# A minibinder against a bacterial DUF427 domain-containing protein

The surface that the binder covered on this bacterial DUF427 domain-containing protein consisted of an exposed strand near the N-terminus and the strands and loops beside it. The binder, a 91-residue miniprotein, laid its fifth strand along that edge and rested its third helix alongside. All structures and binding effects described here came from computation rather than experiment.

Target sequence: MPQSPTAQVSIRHYHGTVTVRFIDAVLASTSHALSVRDDSTREEQVFIPFGDIYFEFLERSVSAEACPVKGEATLWTVRAMGRSVPDTMRSYGQNEASGPLREYGLFDPRKVSVELTPADAPAT

Starting binder sequence: SLNEAKNVLEANGAKLLYEDKDGRMASFKSPKGKYVTVRDDIDEDGDEVWSLAIVTKKEFLKYGPDILDAHNMIFEAFDEEDLEEIVKEFA

The two are predicted to dock like this:
């Protein structure tokens, strides 16, 4: 994907609940997620506060990944249900004292189930 | 309006540092020592929003009034409740 020189993301509260599962294991459940949109690709991703993540299923990897907009990502392996799935969660700005996403995690929806339930979905 | 955003920020203890001549953008210092710049804006769907940069003193001094176009992470708030939540959590 081409990278824009603007290198900017937009952050807003996600109004709803987010549940992350790997098979039968609930890895995270929150109503306090952030929706982060990359202004160049228009991709939106939901970030989950660390306080709503069950870190007993996560192991910090020695691997890191650079992001030109969000900074260096710390990678996390999911260990659950007798399986090990590397690079399944990312956390950003761990090397910065005040980054706004530093206490949030981003799960890979190709590797785990990420269910979004909007708070104001109309029932018509 | 910018005035509604200023009221929310001031109600949460922020002190006005700068306001541009057109009344579209203002910068504040939060009680926790963060620097907040807010602007009336339009999102990609054409809805009115406030765009905010919440940064350290070093970043604020580096970019000045251009911070909202230069900083890599910009908050969007759609109403006063949303703005207050962002200010309380991040500022």
């Amino acid at each position: 994907m081409p990278q824009s020189p603007t290198a900017q993301v937009s952050i807003r509260h996600y109004h709803g609940t987010v549940t992350v599962r790997f098979i039968d294991a609930v890895l995270a459940s929150t109503s306090h997620a952030l929706s982060v949109r990359d202004d160049s690709t228009r991709e939106e991703q939901v970030f989950i506060p660390f306080g709503d993540i069950y870190f007993e299923f996560l192991e910090r990897s020695v691997s890191a990944e650079a992001c030109p907009v969000k900074g260096e990502a710390t990678l996390w392996t999911v260990r659950a249900m007798g399986r090990s799935v590397p690079d399944t969660m990312r956390s950003y700005g761990q090397n910065e004292a005040s980054g706004p996403l530093r206490e949030y995690g981003l799960f890979d929806p190709r590797k785990v189930s990420v269910e979004l339930t909007p708070a104001d979905a109309p029932a018509t | 309006s910018l005035n509604e955003a200023k009221n929310v920020l001031e109600a949460n203890g922020a002190k006005l540092l700068y306001e541009d001549k057109d009344g579209r953008m203002a910068s504040f210092k939060s009680p926790k020592g963060k620097y907040v710049t807010v602007r009336d804006d339009i999102d990609e769907d054409g809805d009115e929003v406030w765009s905010l940069a919440i940064v350290t003193k070093k970043e604020f001094l580096k970019y000045g009034p251009d911070i909202l176009d230069a900083h890599n992470m910009i908050f969007e708030a759609f109403d006063e409740e949303d703005l207050e939540e962002i200010v309380k959590e991040f500022a």

Binder residues 72 to 76 paired with the backbone of target Val9 and Ile11. Each mutant was compared with the reference, the best design up to that point, which at first was the starting binder. All replacements were in the binder.

## Leu68 to Glu and Phe75 to Tyr

Changing Leu68 to Glu and Phe75 to Tyr gave a mutant far inferior by the score. Leu68, in the loop before the pairing strand, had made a backbone hydrogen bond to target Gln8, while Phe75 had packed against target Ile11 and Pro100. A hydroxyl may be unwelcome among those nonpolar groups, but the mutant could not be placed reliably on the target.

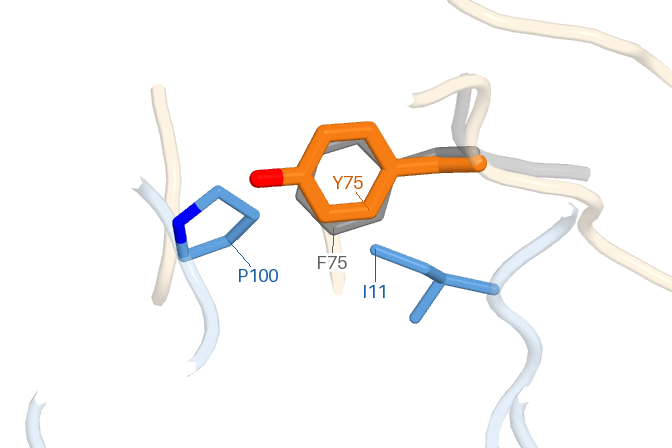
Phe75 to Tyr near target Ile11 and Pro100, with the old side chain gray, the new one orange and target residues blue. These views use one predicted model apiece and draw its polar contacts as dashes; the text counts only contacts that most of the models share.

## Leu68 to Glu and Phe90 to Met

With Leu68 to Glu and Phe90 to Met, the mutant was expected to be a weaker binder. Phe90, on the third helix, had rested against target Leu34, Pro100 and Tyr104, a patch that flexible methionine might fill less well. The binding mode was again uncertain, and the glutamate shared with the previous mutant was equally suspect.

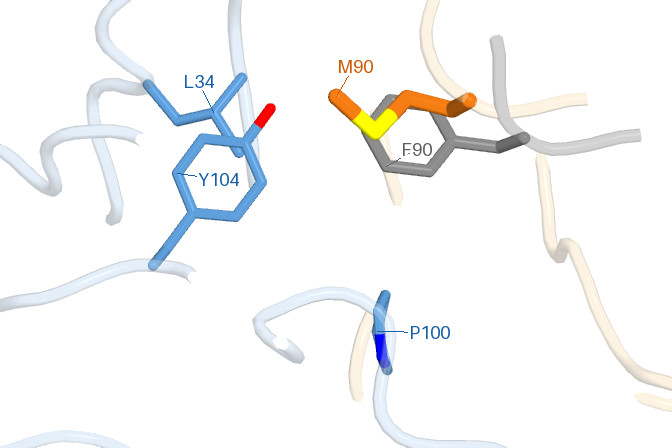
Phe90 to Met, with target Leu34, Pro100 and Tyr104.

## Asp69 to Glu and Ile86 to Val

Asp69 to Glu together with Ile86 to Val left the score essentially level, and the reference stayed. Loop residue Asp69 had only grazed target Gln8, whereas Glu69 made a backbone hydrogen bond to it. On the helix, valine packed against target His13 as isoleucine had. Both replacements preserved the side chain's chemical character.

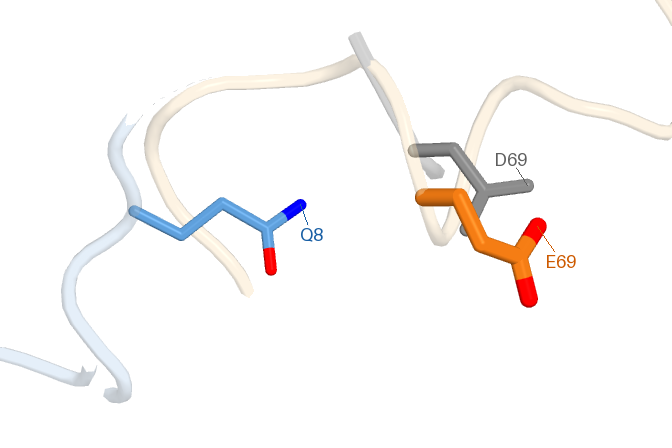
Asp69 to Glu beside target Gln8.

## Leu68 to Lys and Ile74 to Pro

A much weaker binder was expected from Leu68 to Lys with Ile74 to Pro. Ile74 had packed on target Gln8 and hydrogen-bonded through its backbone to target Val9 and Ile11. Proline lacks an amide hydrogen and probably disrupted that pairing, though no dependable complex emerged and the lysine may have contributed.

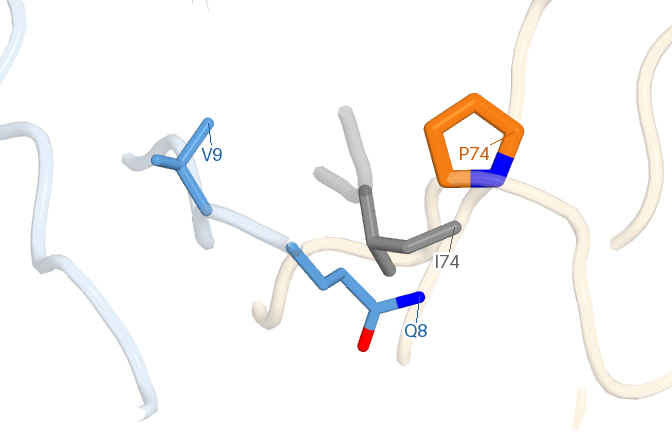
Ile74 to Pro near target Gln8 and Val9, with the mutant overlaid on the reference's pose.

## Met73 to Phe and Glu76 to Gln

The mutant carrying Met73 to Phe and Glu76 to Gln was far superior by the score and became the reference. Phe73 met the same target residues as methionine (Val9, Ile11, Lys70, Pro100 and Leu101), and a rigid ring plausibly filled this largely hydrophobic pocket better. Gln76 kept the backbone bond to target Ile11, traded a salt bridge with target Arg12 for a hydrogen bond, and packed against target Ser10 and Arg12. Either replacement, or both, could have supplied the gain.

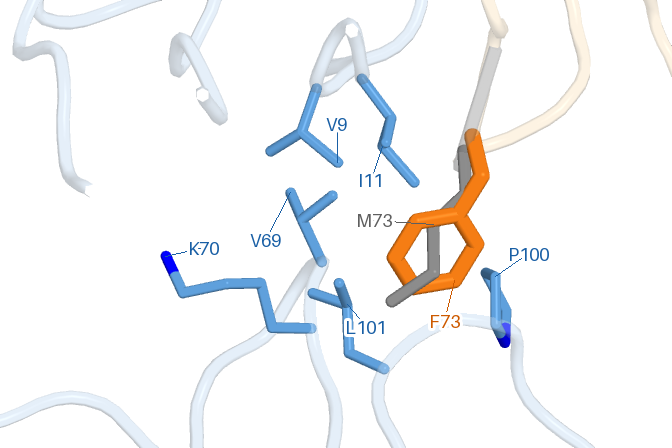
Met73 to Phe among target Val9, Ile11, Val69, Lys70, Pro100 and Leu101.

## Ile74 to Thr and Phe75 to Tyr

Ile74 to Thr combined with Phe75 to Tyr proved far inferior by the score. Thr74 maintained the strand pairing but lost the packing on target Gln8, and Tyr75 held target Ile11 but not Pro100. Binder Phe90 also lost contact with target Tyr104, suggesting that intact backbone bonds could not compensate for thinner packing.

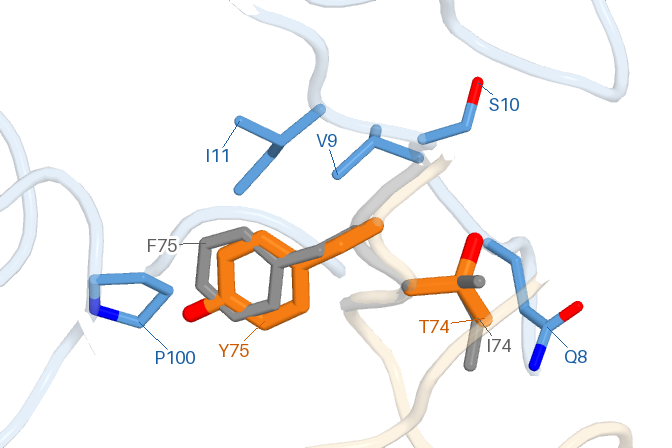
Ile74 to Thr and Phe75 to Tyr, with target Gln8, Val9, Ser10, Ile11 and Pro100.

## Phe73 to Met and Glu89 to Tyr

Returning Phe73 to Met while changing Glu89 to Tyr was expected to weaken binding. Methionine reached the same pocket residues as the ring. On the helix, Tyr89 packed on target His13 but gave up the glutamate's hydrogen bond to target Tyr104. A poorer pocket fit or the missing bond could each account for the decline.

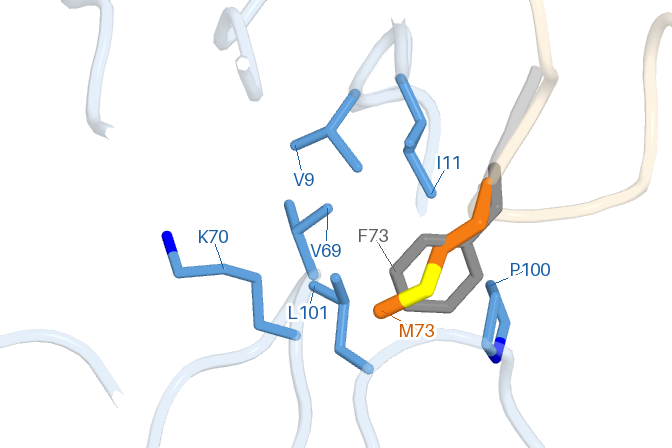
Phe73 to Met, surrounded by target Val9, Ile11, Val69, Lys70, Pro100 and Leu101.

## Ile74 to Arg and Phe78 to Ile

By the score, Ile74 to Arg with Phe78 to Ile was inferior to the reference. Arg74 gained a hydrogen bond to target Ser10 and a salt bridge with target Asp39, but no longer packed on target Gln8. In the following loop, Ile78 only brushed target Arg12, against which the phenyl ring had lain. The new polar contacts apparently did not repay the lost packing.

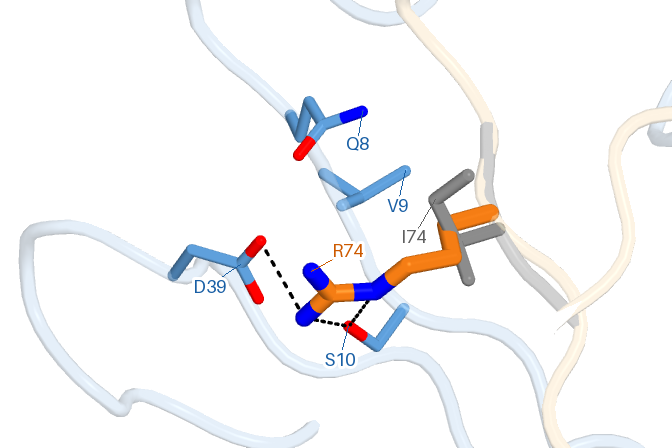
Ile74 to Arg near target Gln8, Val9, Ser10 and Asp39.

## Phe73 to Leu and Glu85 to Gln

Phe73 to Leu and Glu85 to Gln produced what was expected to be a weaker binder. Leucine retained target Ile11 and Pro100 but lost Val9, Lys70 and Leu101, as though too short to span the pocket. On the helix, Gln85 scarcely reached target His13, where the glutamate had packed.

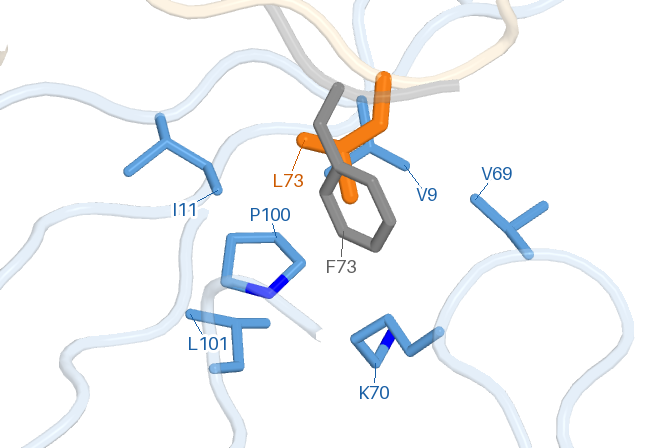
Phe73 to Leu amid target Val9, Ile11, Val69, Lys70, Pro100 and Leu101.

## Tyr63 to Leu and Ile67 to Gln

The pair Tyr63 to Leu and Ile67 to Gln was inferior by a wide margin in the score, and its position on the target was unresolved. Neither original residue, in the second helix and the loop after it, had touched the target consistently, so the contacts did not explain this. They may have supported the binder's own fold.

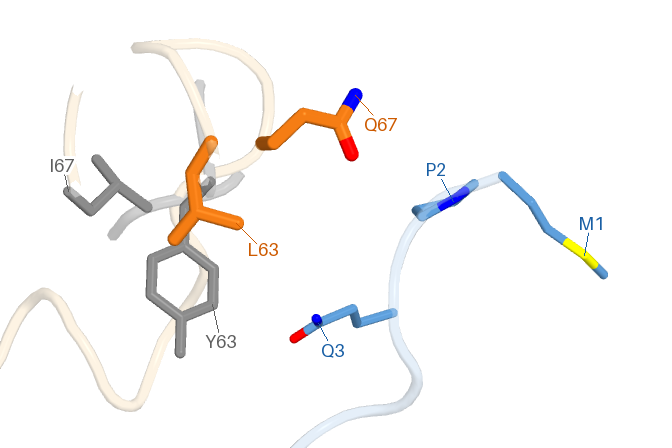
Tyr63 to Leu and Ile67 to Gln, overlaid on the reference's pose, with target Met1, Pro2 and Gln3.

## Leu68 to Thr and Phe73 to Leu

Weaker binding was expected for Leu68 to Thr with Phe73 to Leu. Thr68 lost the backbone hydrogen bond to target Gln8, and Leu73 once more packed only on target Ile11 and Pro100. The recurrence strengthened the case that leucine underfilled the pocket, although it was never tested alone.

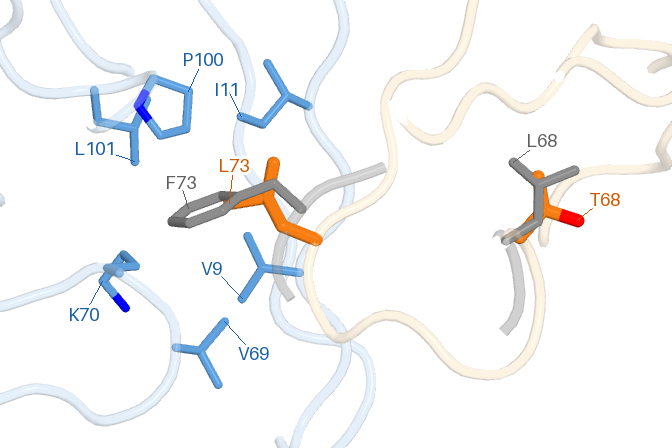
Leu68 to Thr and Phe73 to Leu, with target Val9, Ile11, Val69, Lys70, Pro100 and Leu101.

## Glu44 to Met and Glu89 to Arg

The score hardly distinguished Glu44 to Met plus Glu89 to Arg from the reference, which was retained. Loop residue Met44 gave up the salt bridge with target Arg37 but packed against it and target Asp39. Arg89 hydrogen-bonded to target Tyr104 despite the reversed charge, which is reasonable because a tyrosine hydroxyl can both donate and accept. Neither acidic charge seemed essential.

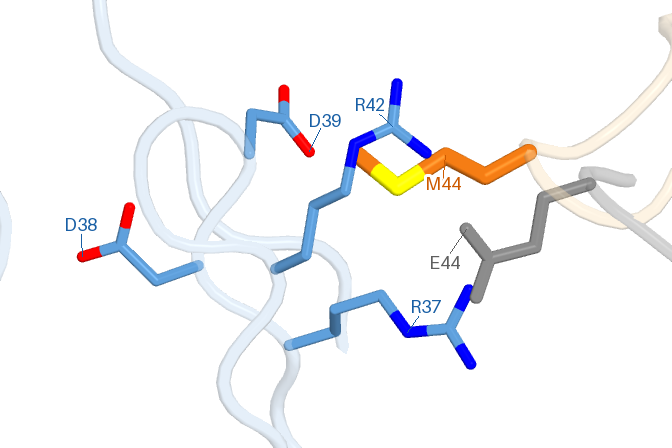
Glu44 to Met beside target Arg37, Asp38, Asp39 and Arg42.

## Asn72 to Arg and Ile74 to Tyr

Asn72 to Arg with Ile74 to Tyr was expected to be a stronger binder, and this mutant took over as the reference. Arg72 kept the backbone bond to target Val9 and the packing on target Val69, adding a hydrogen bond to the Val69 backbone and a salt bridge with target Glu96. Tyr74 preserved the strand pairing, extended the packing from target Gln8 across Val9, Ser10 and Asp39, and hydrogen-bonded to Asp39. Both side chains appeared to exploit acidic groups beyond their predecessors' reach.

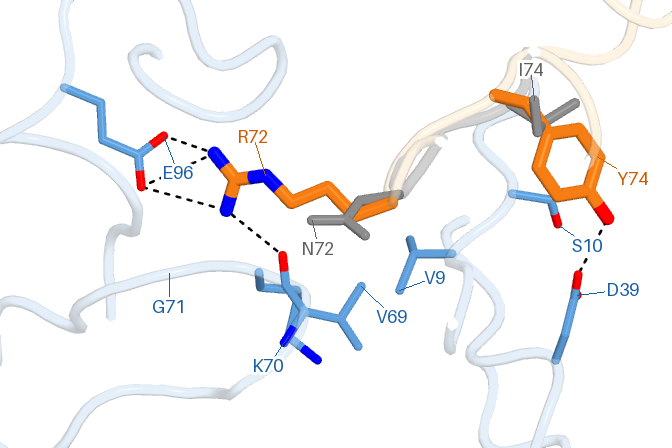
Asn72 to Arg and Ile74 to Tyr, with target Val9, Ser10, Asp39, Val69, Lys70, Gly71 and Glu96.

## Asp69 to Asn and Tyr74 to Trp

Changing Asp69 to Asn and Tyr74 to Trp made the mutant greatly inferior by the score. Residue 69 remained marginal to the interface. Trp74 kept the backbone bonds but packed only on target Ser10 and lost the hydrogen bond to target Asp39, so ring shape and the hydroxyl probably mattered more than aromatic bulk.

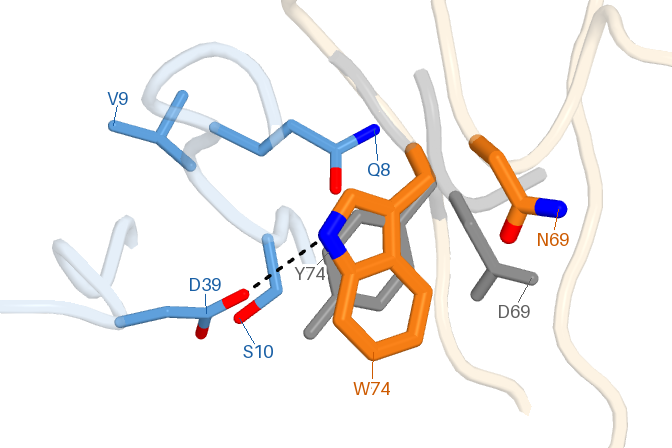
Asp69 to Asn and Tyr74 to Trp near target Gln8, Val9, Ser10 and Asp39.

## Ala70 to Ser and Tyr74 to Asp

Ala70 to Ser with Tyr74 to Asp was expected to bind far more weakly. Loop residue 70 only skimmed the target in either form. Asp74 retained the backbone pairing but none of tyrosine's side-chain contacts, and its negative charge was probably unfavorable near target Asp39.

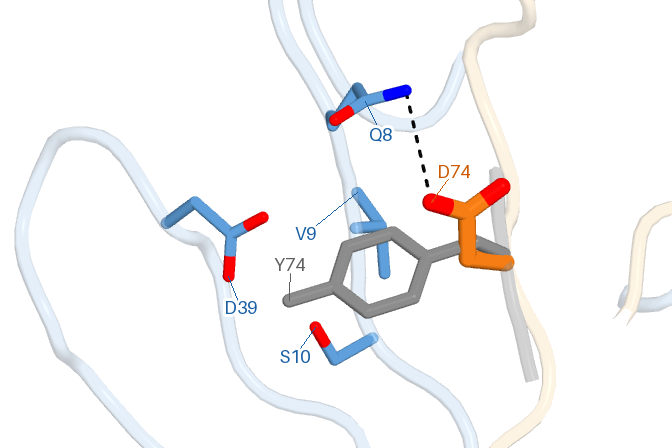
Tyr74 to Asp, with target Gln8, Val9, Ser10 and Asp39.

## His71 to Tyr and Arg72 to Asn

The mutant with His71 to Tyr and Arg72 to Asn came out inferior by the score. Tyr71 kept the loop's backbone bond to target Gln8. Asn72 still bonded to the backbones of target Val9 and Val69, but lost the Val69 packing and the salt bridge with target Glu96. This pointed to a contribution from arginine, without clearing the tyrosine.

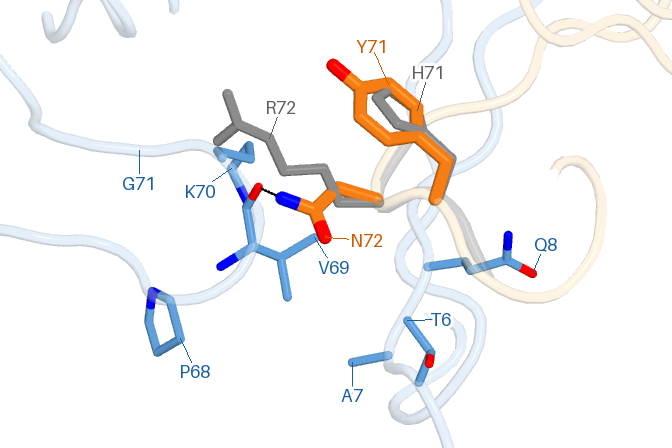
His71 to Tyr and Arg72 to Asn, with target Thr6, Ala7, Gln8, Pro68, Val69, Lys70 and Gly71.

## Phe75 to Glu and Phe90 to Leu

A far weaker binder was expected when Phe75 to Glu accompanied Phe90 to Leu. Glu75 still packed on target Ile11, but set a carboxylate against a hydrophobic side chain. Leu90 held target Pro100 while losing Leu34 and Tyr104. Removing both rings likely left this nonpolar surface poorly covered.

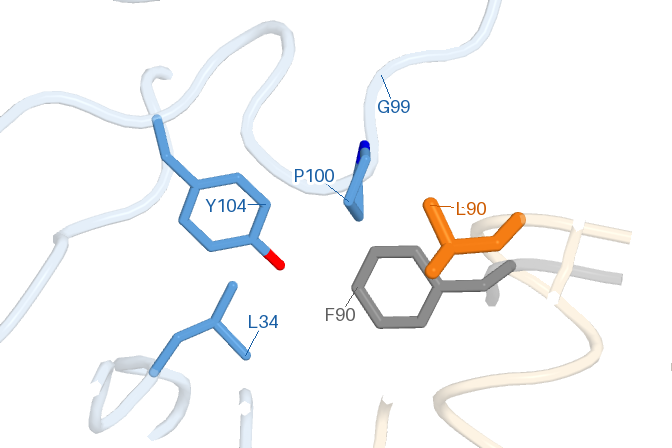
Phe90 to Leu near target Leu34, Gly99, Pro100 and Tyr104.

## Asp69 to Tyr and Phe90 to Val

Asp69 to Tyr paired with Phe90 to Val was far inferior by the score. Tyr69 made only glancing contact with target Gln8. Val90 had no persistent target contact, and binder Glu89 lost its hydrogen bond to target Tyr104. Valine was presumably too small to reach from the helix to the patch.

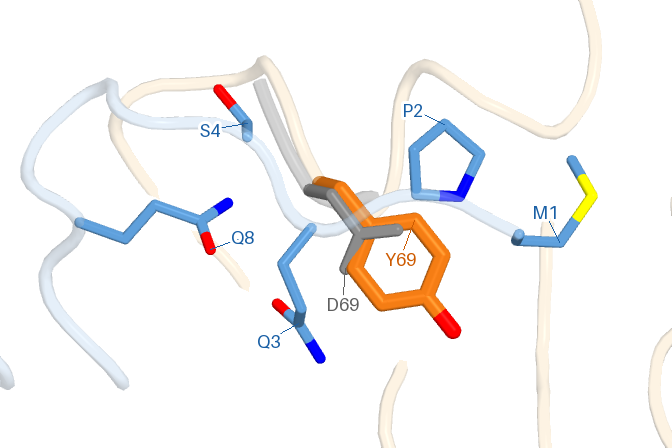
Asp69 to Tyr, with target Met1, Pro2, Gln3, Ser4 and Gln8.

## Ala70 to Gln and Phe90 to Trp

With Ala70 to Gln and Phe90 to Trp, expected binding was about unchanged, and the reference stood. Gln70 stayed at the fringe, near target Gln8. Trp90 covered target Leu34, Pro100 and Tyr104 as phenylalanine had, and added a hydrogen bond to the Pro100 backbone. The patch seemed to accept a larger ring, with no evident net benefit.

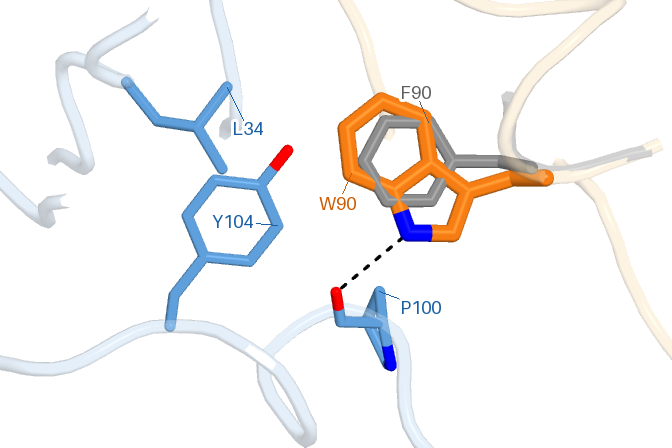
Phe90 to Trp against target Leu34, Pro100 and Tyr104.

## The resulting design

The best design carried Asn72 to Arg, Met73 to Phe, Ile74 to Tyr and Glu76 to Gln. It was far superior to the starting binder by the score, and its interface was predicted with confidence.

Final binder sequence: SLNEAKNVLEANGAKLLYEDKDGRMASFKSPKGKYVTVRDDIDEDGDEVWSLAIVTKKEFLKYGPDILDAHRFYFQAFDEEDLEEIVKEFA

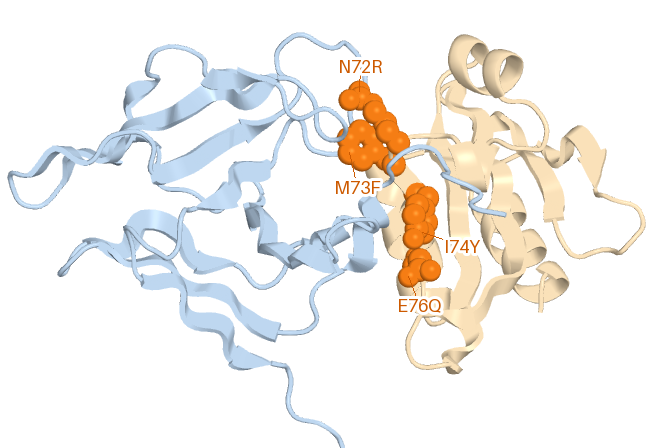
The whole final complex, with the target pale blue, the binder pale orange and the side chains that differ from the start as orange spheres.

## What the target wanted from a binder

Because the replacements came in pairs, individual preferences remained inferences. The predictions favored an unbroken backbone pairing of binder residues 72 to 76 with target Val9 and Ile11, supported by well-matched side chains. Arg72 reached target Glu96, Phe73 filled the pocket around target Ile11, Pro100 and Leu101, and Tyr74 combined broad packing with a hydrogen bond to target Asp39. Phe75 offered a nonpolar ring to target Ile11, and neutral Gln76 served in place of glutamate.

Beyond the strand, the predictions favored Phe or Trp at binder position 90 over target Leu34, Pro100 and Tyr104, a hydrogen-bonding partner for that tyrosine at 89, and Phe78 against target Arg12. Binder positions 44 and 86 tolerated the replacements tried.

Mutants with lower predicted affinity carried Leu or Met at binder position 73, Pro, Thr, Arg, Trp or Asp at 74, Tyr or Glu at 75, or aliphatic side chains at 90. The predictions also argued for leaving binder Leu68 alone, along with Tyr63 and Ile67, even though those two made no steady contact with the target.